Nanobody designs against a bacterial Hpt domain-containing protein

Target sequence: MSQDPLRYFRVEARELVDQISAGVLDLDQQPGTEPVARLLRFAHTLKGAARVVRQQEIADRAHAFEEVLVPHRADGGALPADEMRELLRLNDEIEGYVAALEPTPEPAPAPAPA

Starting nanobody, numbered sequentially along the chain: QVQLVESGGGLVQPGGSLRLSCVASGFSVSDYTMNWFRQAPGKEREFVAGVSGHSDLTYYADSVKGRFTVSRDDAKNTVYLQMNSLKPEDTGVYYCKRRDYFRSLDLWGQGTQVTVSS

The two are predicted to dock like this:
Amino acid sequence: MSQDPLRYFRVEARELVDQISAGVLDLDQQPGTEPVARLLRFAHTLKGAARVVRQQEIADRAHAFEEVLVPHRADGGALPADEMRELLRLNDEIEGYVAALEPTPEPAPAPAPA
Amino acid sequence: QVQLVESGGGLVQPGGSLRLSCVASGFSVSDYTMNWFRQAPGKEREFVAGVSGHSDLTYYADSVKGRFTVSRDDAKNTVYLQMNSLKPEDTGVYYCKRRDYFRSLDLWGQGTQVTVSS
């Protein structure tokens, strides 16, 4: 009956992570102010939603993601390599935490047998 | 028919080194962000290292930074993970992953066991 807040968060977070993941890949290929603005909106929304449901690991990493992008909001220039690496790392960590919220019936792809 | 096959795992003493290989079939590793993940018994898989598909940027989990190096050999269609200064906490099954644009379509290898034990 009453896992409604986390259930809604799980669906919303999955959608936001898909958008963030796609945007990071797009930004890796082509810099611009529009991709930066879009990513900032998605990260901001994810951070806020994660805080409401006390998903601290997700919220902290969404905040760090925003902090990397904020200086580029106005001009969208190519991110320095170190900053792009940070976005890629944060993206993969956020995906891991969101995936861990999935209901247990969907196992990870089976590890290869020995 | 696409697949990833990891190899190079084994038993090594703390402080030792191993090099893992991930051979891809059915696609080019240069077209995708490729990752290494690991899973210790009783724990969830955790991110280790990655190399981006277009910029060839390498990036690492904090726990392995400075000790591990990921690289890609496009001619051999292979991703490597060089692991130096190994610690017992690096023990686990190491998986190669191809990052898809859609998360549900990520491709995983079968894994290779790394055991760091004195």

All structures and binding changes here are predicted by computer, and none is measured.

Design 1. S52Y replaces a CDR2 serine that grazes target D28 and L88, and R99N replaces a CDR3 arginine that hydrogen-bonds to target S21 and forms a salt bridge with E95. The modelled interaction gets much weaker than in the starting nanobody, the first reference. No reliable pose emerges. Crowding at 52 or loss of the charge pair could be responsible.

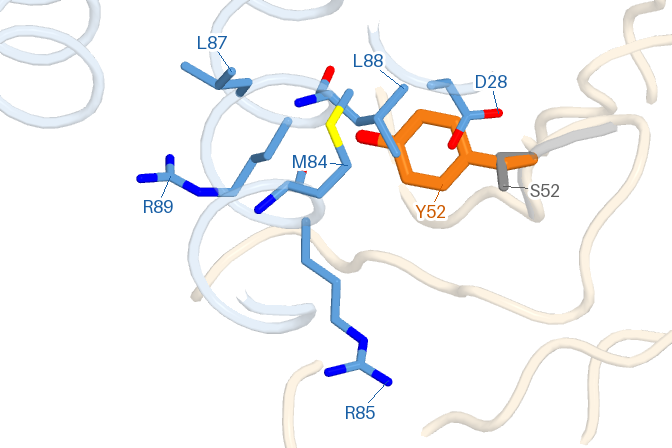
S52Y overlaid on the reference pose near target D28, R85 and L88, with the old side chain gray, the new one orange and target residues blue. Throughout, dashed lines are the polar contacts of just the one model drawn; a bond that most other predictions lack is treated as absent in the text.

Design 2. Y59E changes a CDR2 tyrosine that lies against target L88 and R89 and hydrogen-bonds to D92. R103H changes a CDR3 arginine at the fringe of target R14, D18, E95 and V98. This is a far poorer predicted binder, with no dependable placement. Glutamate would remove aromatic packing and put negative charge beside target D92, though R103H may contribute.

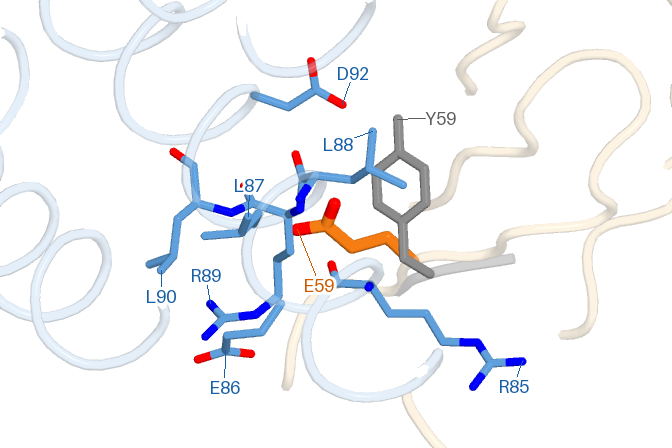
Y59E overlaid on the reference pose among target L88, R89 and D92.

Design 3. H54Y replaces a CDR2 histidine that touches and hydrogen-bonds to target Q29. The modelled interaction gets stronger, and this becomes the reference. Y54 rests against target D28 and Q29. The pose shifts, bringing binder L57 onto target A81 and binder R103 into a salt bridge with target E95. The gain may owe as much to this repositioning as to the larger ring.

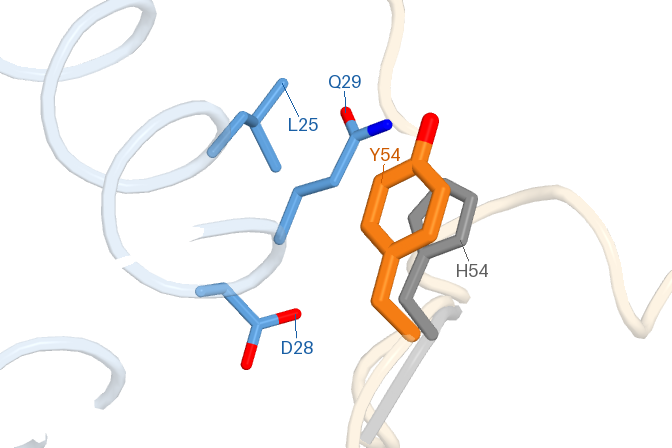
H54Y beside target L25, D28 and Q29.

Design 4. D31K in CDR1 and F102K in CDR3 replace residues with no persistent target contact. The result is a better predicted binder and the new reference. K31 stays free, and K102 just reaches target D18. Binder S52 and the S55 backbone gain hydrogen bonds to target D28, as does the R103 backbone to target D18. Added positive charge plausibly suits this acidic surface, but neither substitution is tested alone.

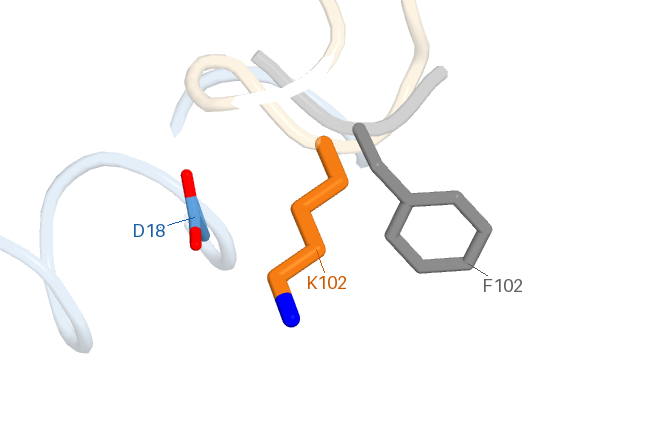
F102K beside target D18.

Design 5. S52G removes a serine that now hydrogen-bonds to target D28 and packs against L88. Y54G removes the ring lying on target D28 and Q29, and K102P replaces the lysine near target D18. The modelled interaction weakens sharply, leaving no trustworthy pose. Glycines may loosen CDR2 and proline may distort CDR3, but their effects cannot be separated.

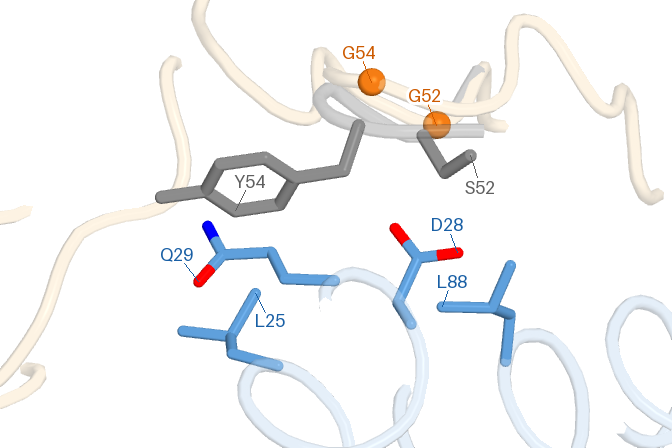
Y54G and S52G with target L25, D28, Q29 and L88.

Design 6. Y54L replaces the tyrosine whose ring covers target D28 and Q29 and whose backbone bonds to D28. It yields a much poorer predicted binder. L54 settles against target L25 and Q29, while binder S52 loses its hold on target D28 and L88, and the S55 backbone releases D28. Leucine may draw the loop toward a different, greasier patch.

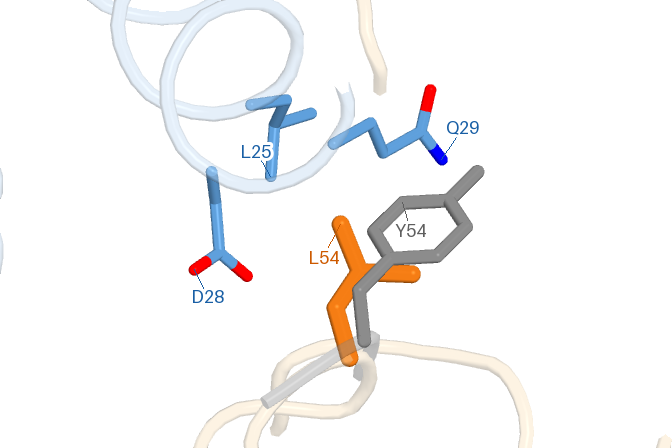
Y54L beside target L25, D28 and Q29.

Design 7. Y54G removes the ring on target D28 and Q29, and S55P replaces a serine that hydrogen-bonds to D28 through both side chain and backbone. The modelled interaction is far weaker. Neither new residue keeps a stable contact, and binder S52 lets go of target D28 and L88. Proline has neither a hydroxyl nor a backbone NH, which could explain the loop's release.

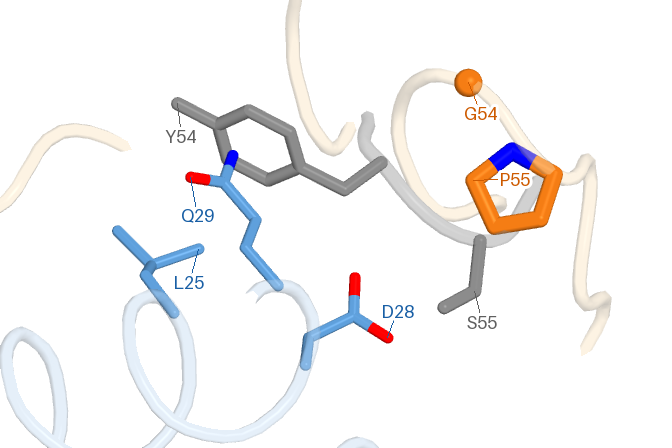
Y54G and S55P near target L25, D28 and Q29.

Design 8. R103L replaces an arginine that now bonds to target D18 through its backbone, hydrogen-bonds to S21, lies against S21 and E95, and forms a salt bridge with D92. A much poorer predicted binder results. L103 makes no lasting contact and the pose shifts, separating binder S52 from target L88 and binder Y54 from target D28. With this version of CDR2, the arginine's polar contacts appear to steady the whole pose.

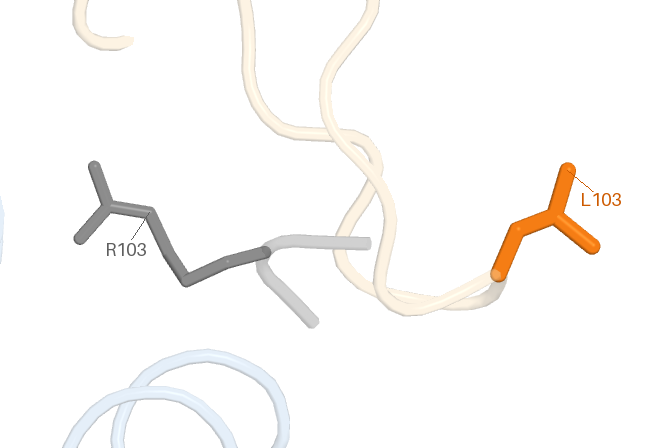
R103L with the reference binder overlaid on the new pose, and no target residue near enough to show.

Design 9. Y54H restores histidine next to target D28 and Q29, L57R replaces a CDR2 leucine nestled against target M84, R85 and L88, and K102P replaces the lysine near target D18. The modelled interaction gets much weaker, and the placement is uncertain. One possible cause is an arginine on a largely nonpolar patch, beside the like charge of target R85.

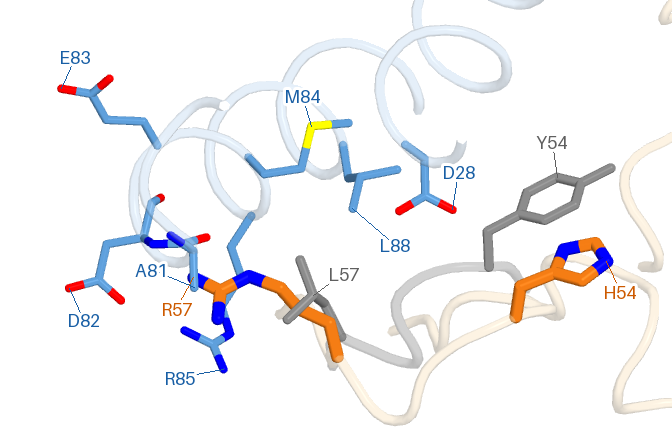
L57R and Y54H overlaid on the reference pose near target D28, M84, R85 and L88.

Design 10. S55A removes a hydroxyl bonded to target D28, L57V shortens the leucine on target M84, R85 and L88, and S104G changes a CDR3 serine that brushes target D18. The design is a far poorer predicted binder, with no convincing pose. The substitutions are small, but together they probably erode both the polar and nonpolar footholds of CDR2.

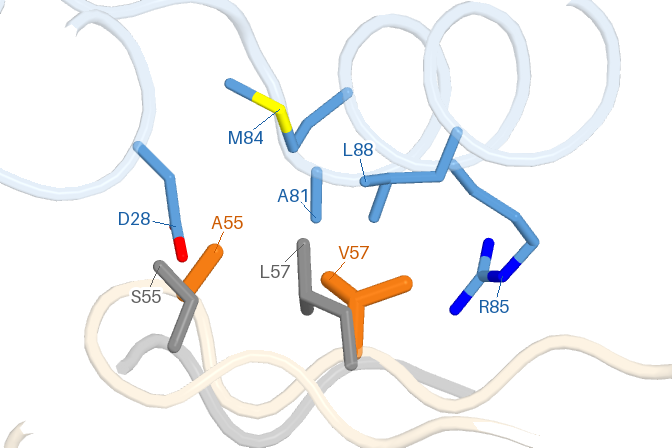
L57V and S55A with target D28, M84, R85 and L88.

Design 11. T33N in CDR1 and G53D in CDR2 replace residues in faint contact with target L25 and D28, respectively. L57Y enlarges the leucine on target M84, R85 and L88. The modelled interaction is much weaker, and no pose can be trusted. The new aspartate may repel target D28, and the tyrosine may be too bulky.

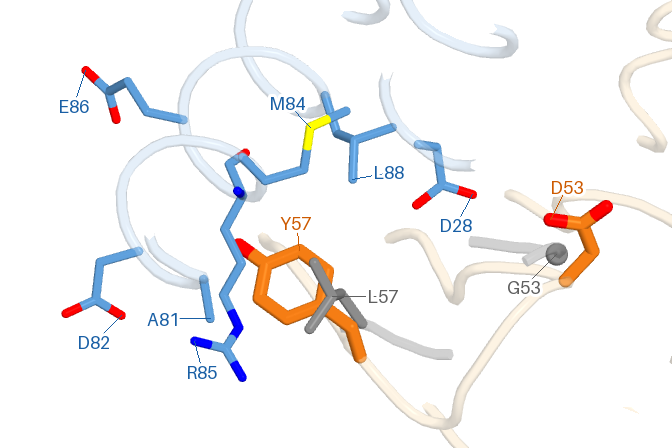
L57Y and G53D overlaid on the reference pose near target D28, M84, R85 and L88.

Design 12. S52G, now alone, removes the serine that bonds to target D28 and touches L88. This makes a far poorer predicted binder, without a reliable pose. While Y54 and R103 are present, the serine seems necessary to hold CDR2 in place.

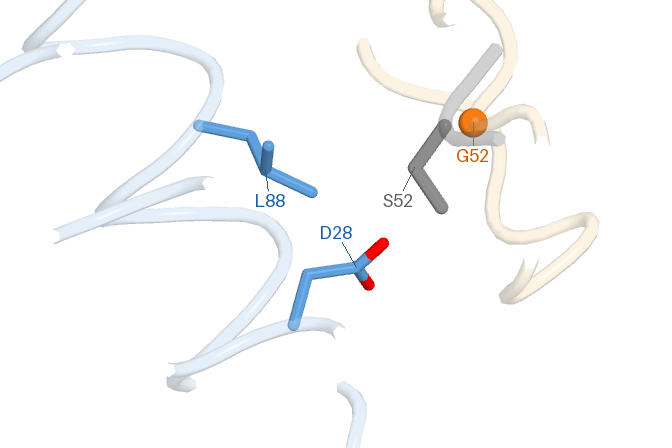
S52G overlaid on the reference pose with target D28 and L88.

Design 13. Y54D replaces the ring on target D28 and Q29, and S55Y replaces the serine hydrogen-bonded to D28. The modelled interaction weakens greatly, and the nanobody finds no clear placement. Like charge beside target D28 and bulk in place of a small hydrogen-bond donor are both plausible causes.

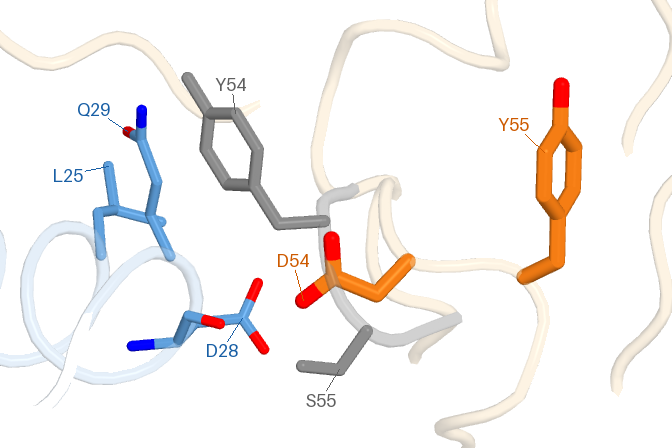
S55Y and Y54D overlaid on the reference pose near target L25, D28 and Q29.

Design 14. Y54N puts a small amide in place of the ring on target D28 and Q29. The modelled interaction is essentially unchanged, and the reference keeps Y54. N54 only skims target Q29, and binder S52 and S55 lose the same contacts as in design 6. The contacts therefore do not explain why asparagine is tolerated and leucine is not, but a ring appears dispensable here.

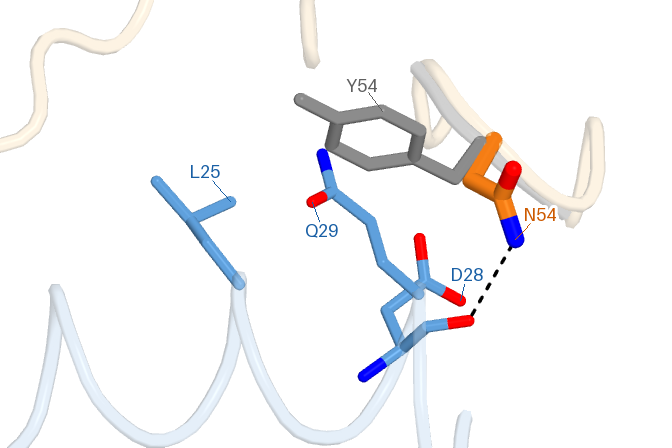
Y54N beside target L25, D28 and Q29.

Design 15. L57M changes the leucine on target M84, R85 and L88, and T58N changes its neighbor, whose backbone bonds to target R85. Y101F removes the hydroxyl from a CDR3 tyrosine that lies on target A22 and L25 and hydrogen-bonds to D26. The outcome is a much poorer predicted binder in a different pose. M57 moves to target E93 and Y97, N58 disengages, and F101 lies on target S21, L25 and L88. Losing the bond to target D26 may help dislodge the nanobody, though no substitution is isolated.

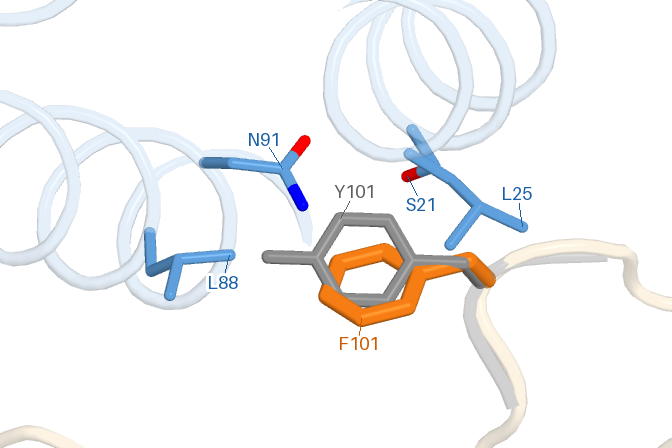
Y101F near target S21, L25 and L88, with the reference binder overlaid on the new pose.

Design 16. S52G removes the serine on target D28 and L88, Y54G the ring on target D28 and Q29, and R103L the arginine contacting target D18, S21, D92 and E95. The modelled interaction gets stronger, making this the reference. G52 hardly contacts target D28, but G54 keeps the backbone bond to it. L103 keeps the backbone bond to target D18 and packs against E95, V98 and A99. Binder T33, F37 and K102 now rest on target L25, G96 and D18, respectively, while binder S55 loses its bond to the target D28 backbone. Since S52G and R103L are each strongly unfavorable alone, the gain depends on the combination. Perhaps a slimmer CDR2 lets the nanobody settle so that leucine reaches the nonpolar patch.

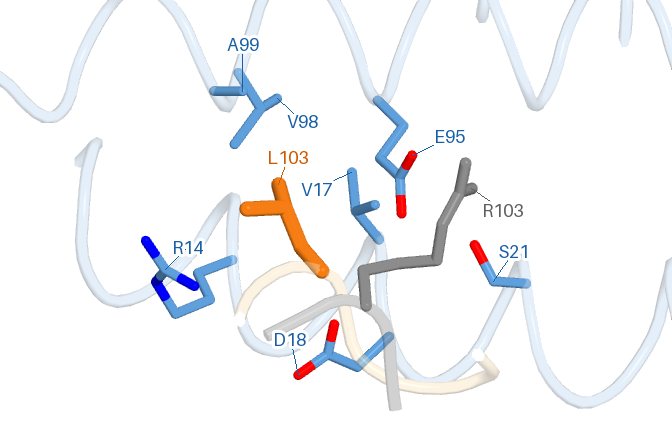
R103L among target D18, E95, V98 and A99.

Design 17. L57F enlarges the leucine now on target A81, M84 and R85, and Y101L replaces the tyrosine that lies along target A22, L25 and D26 and hydrogen-bonds to D26. The variant is a far poorer predicted binder, with no credible pose. A ring may not fit at 57, and leucine at 101 cannot supply the hydrogen bond.

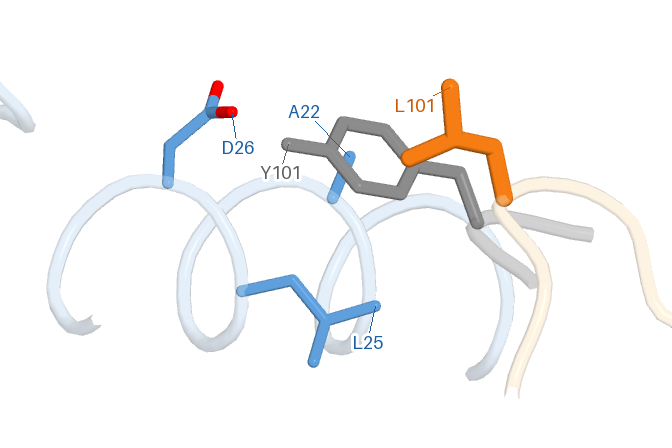
Y101L overlaid on the reference pose with target A22, L25 and D26.

Design 16 is the best overall, a much better predicted binder than the start, with a confidently modelled interface. It carries D31K, S52G, H54G, F102K and R103L.

Final sequence: QVQLVESGGGLVQPGGSLRLSCVASGFSVSKYTMNWFRQAPGKEREFVAGVGGGSDLTYYADSVKGRFTVSRDDAKNTVYLQMNSLKPEDTGVYYCKRRDYKLSLDLWGQGTQVTVSS

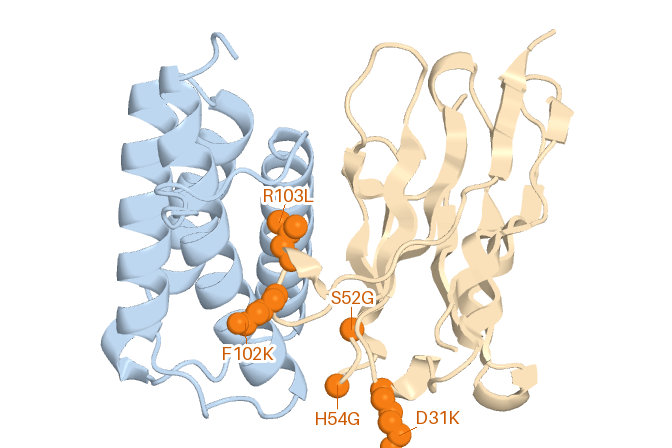
The final complex, with the target pale blue, the binder pale orange and side chains that differ from the start as orange spheres.

Against this helical, acidic surface, the predictions favor a compact CDR2 that offers target D28 backbone hydrogen bonds from positions 53 to 55, plus the S55 hydroxyl. They favor a medium-sized aliphatic residue, L57, on target A81, M84 and R85, with the T58 backbone bonded to R85. Tyrosines supply both packing and a hydrogen bond: binder Y59 lies on target L88 and R89 and bonds to D92, and binder Y101 lies on target A22 and L25 and bonds to D26. Binder N35 and framework F47 also meet target D92. In CDR3, positive charge suits the target's acids, with R99 pairing with target D92 and E95, K97 with target E95, and K102 resting on target D18. Most of these preferences are inferred from contacts and grouped substitutions.

The predictions disfavor leucine at 54 and, less certainly, acids near target D28 or D92, proline at 55 or 102, and bulky or charged residues at 57. Positions 52, 54 and 103 are best treated as a set: the modelled interaction improves with G52, G54 and L103 together, but weakens sharply with G52 or L103 alone.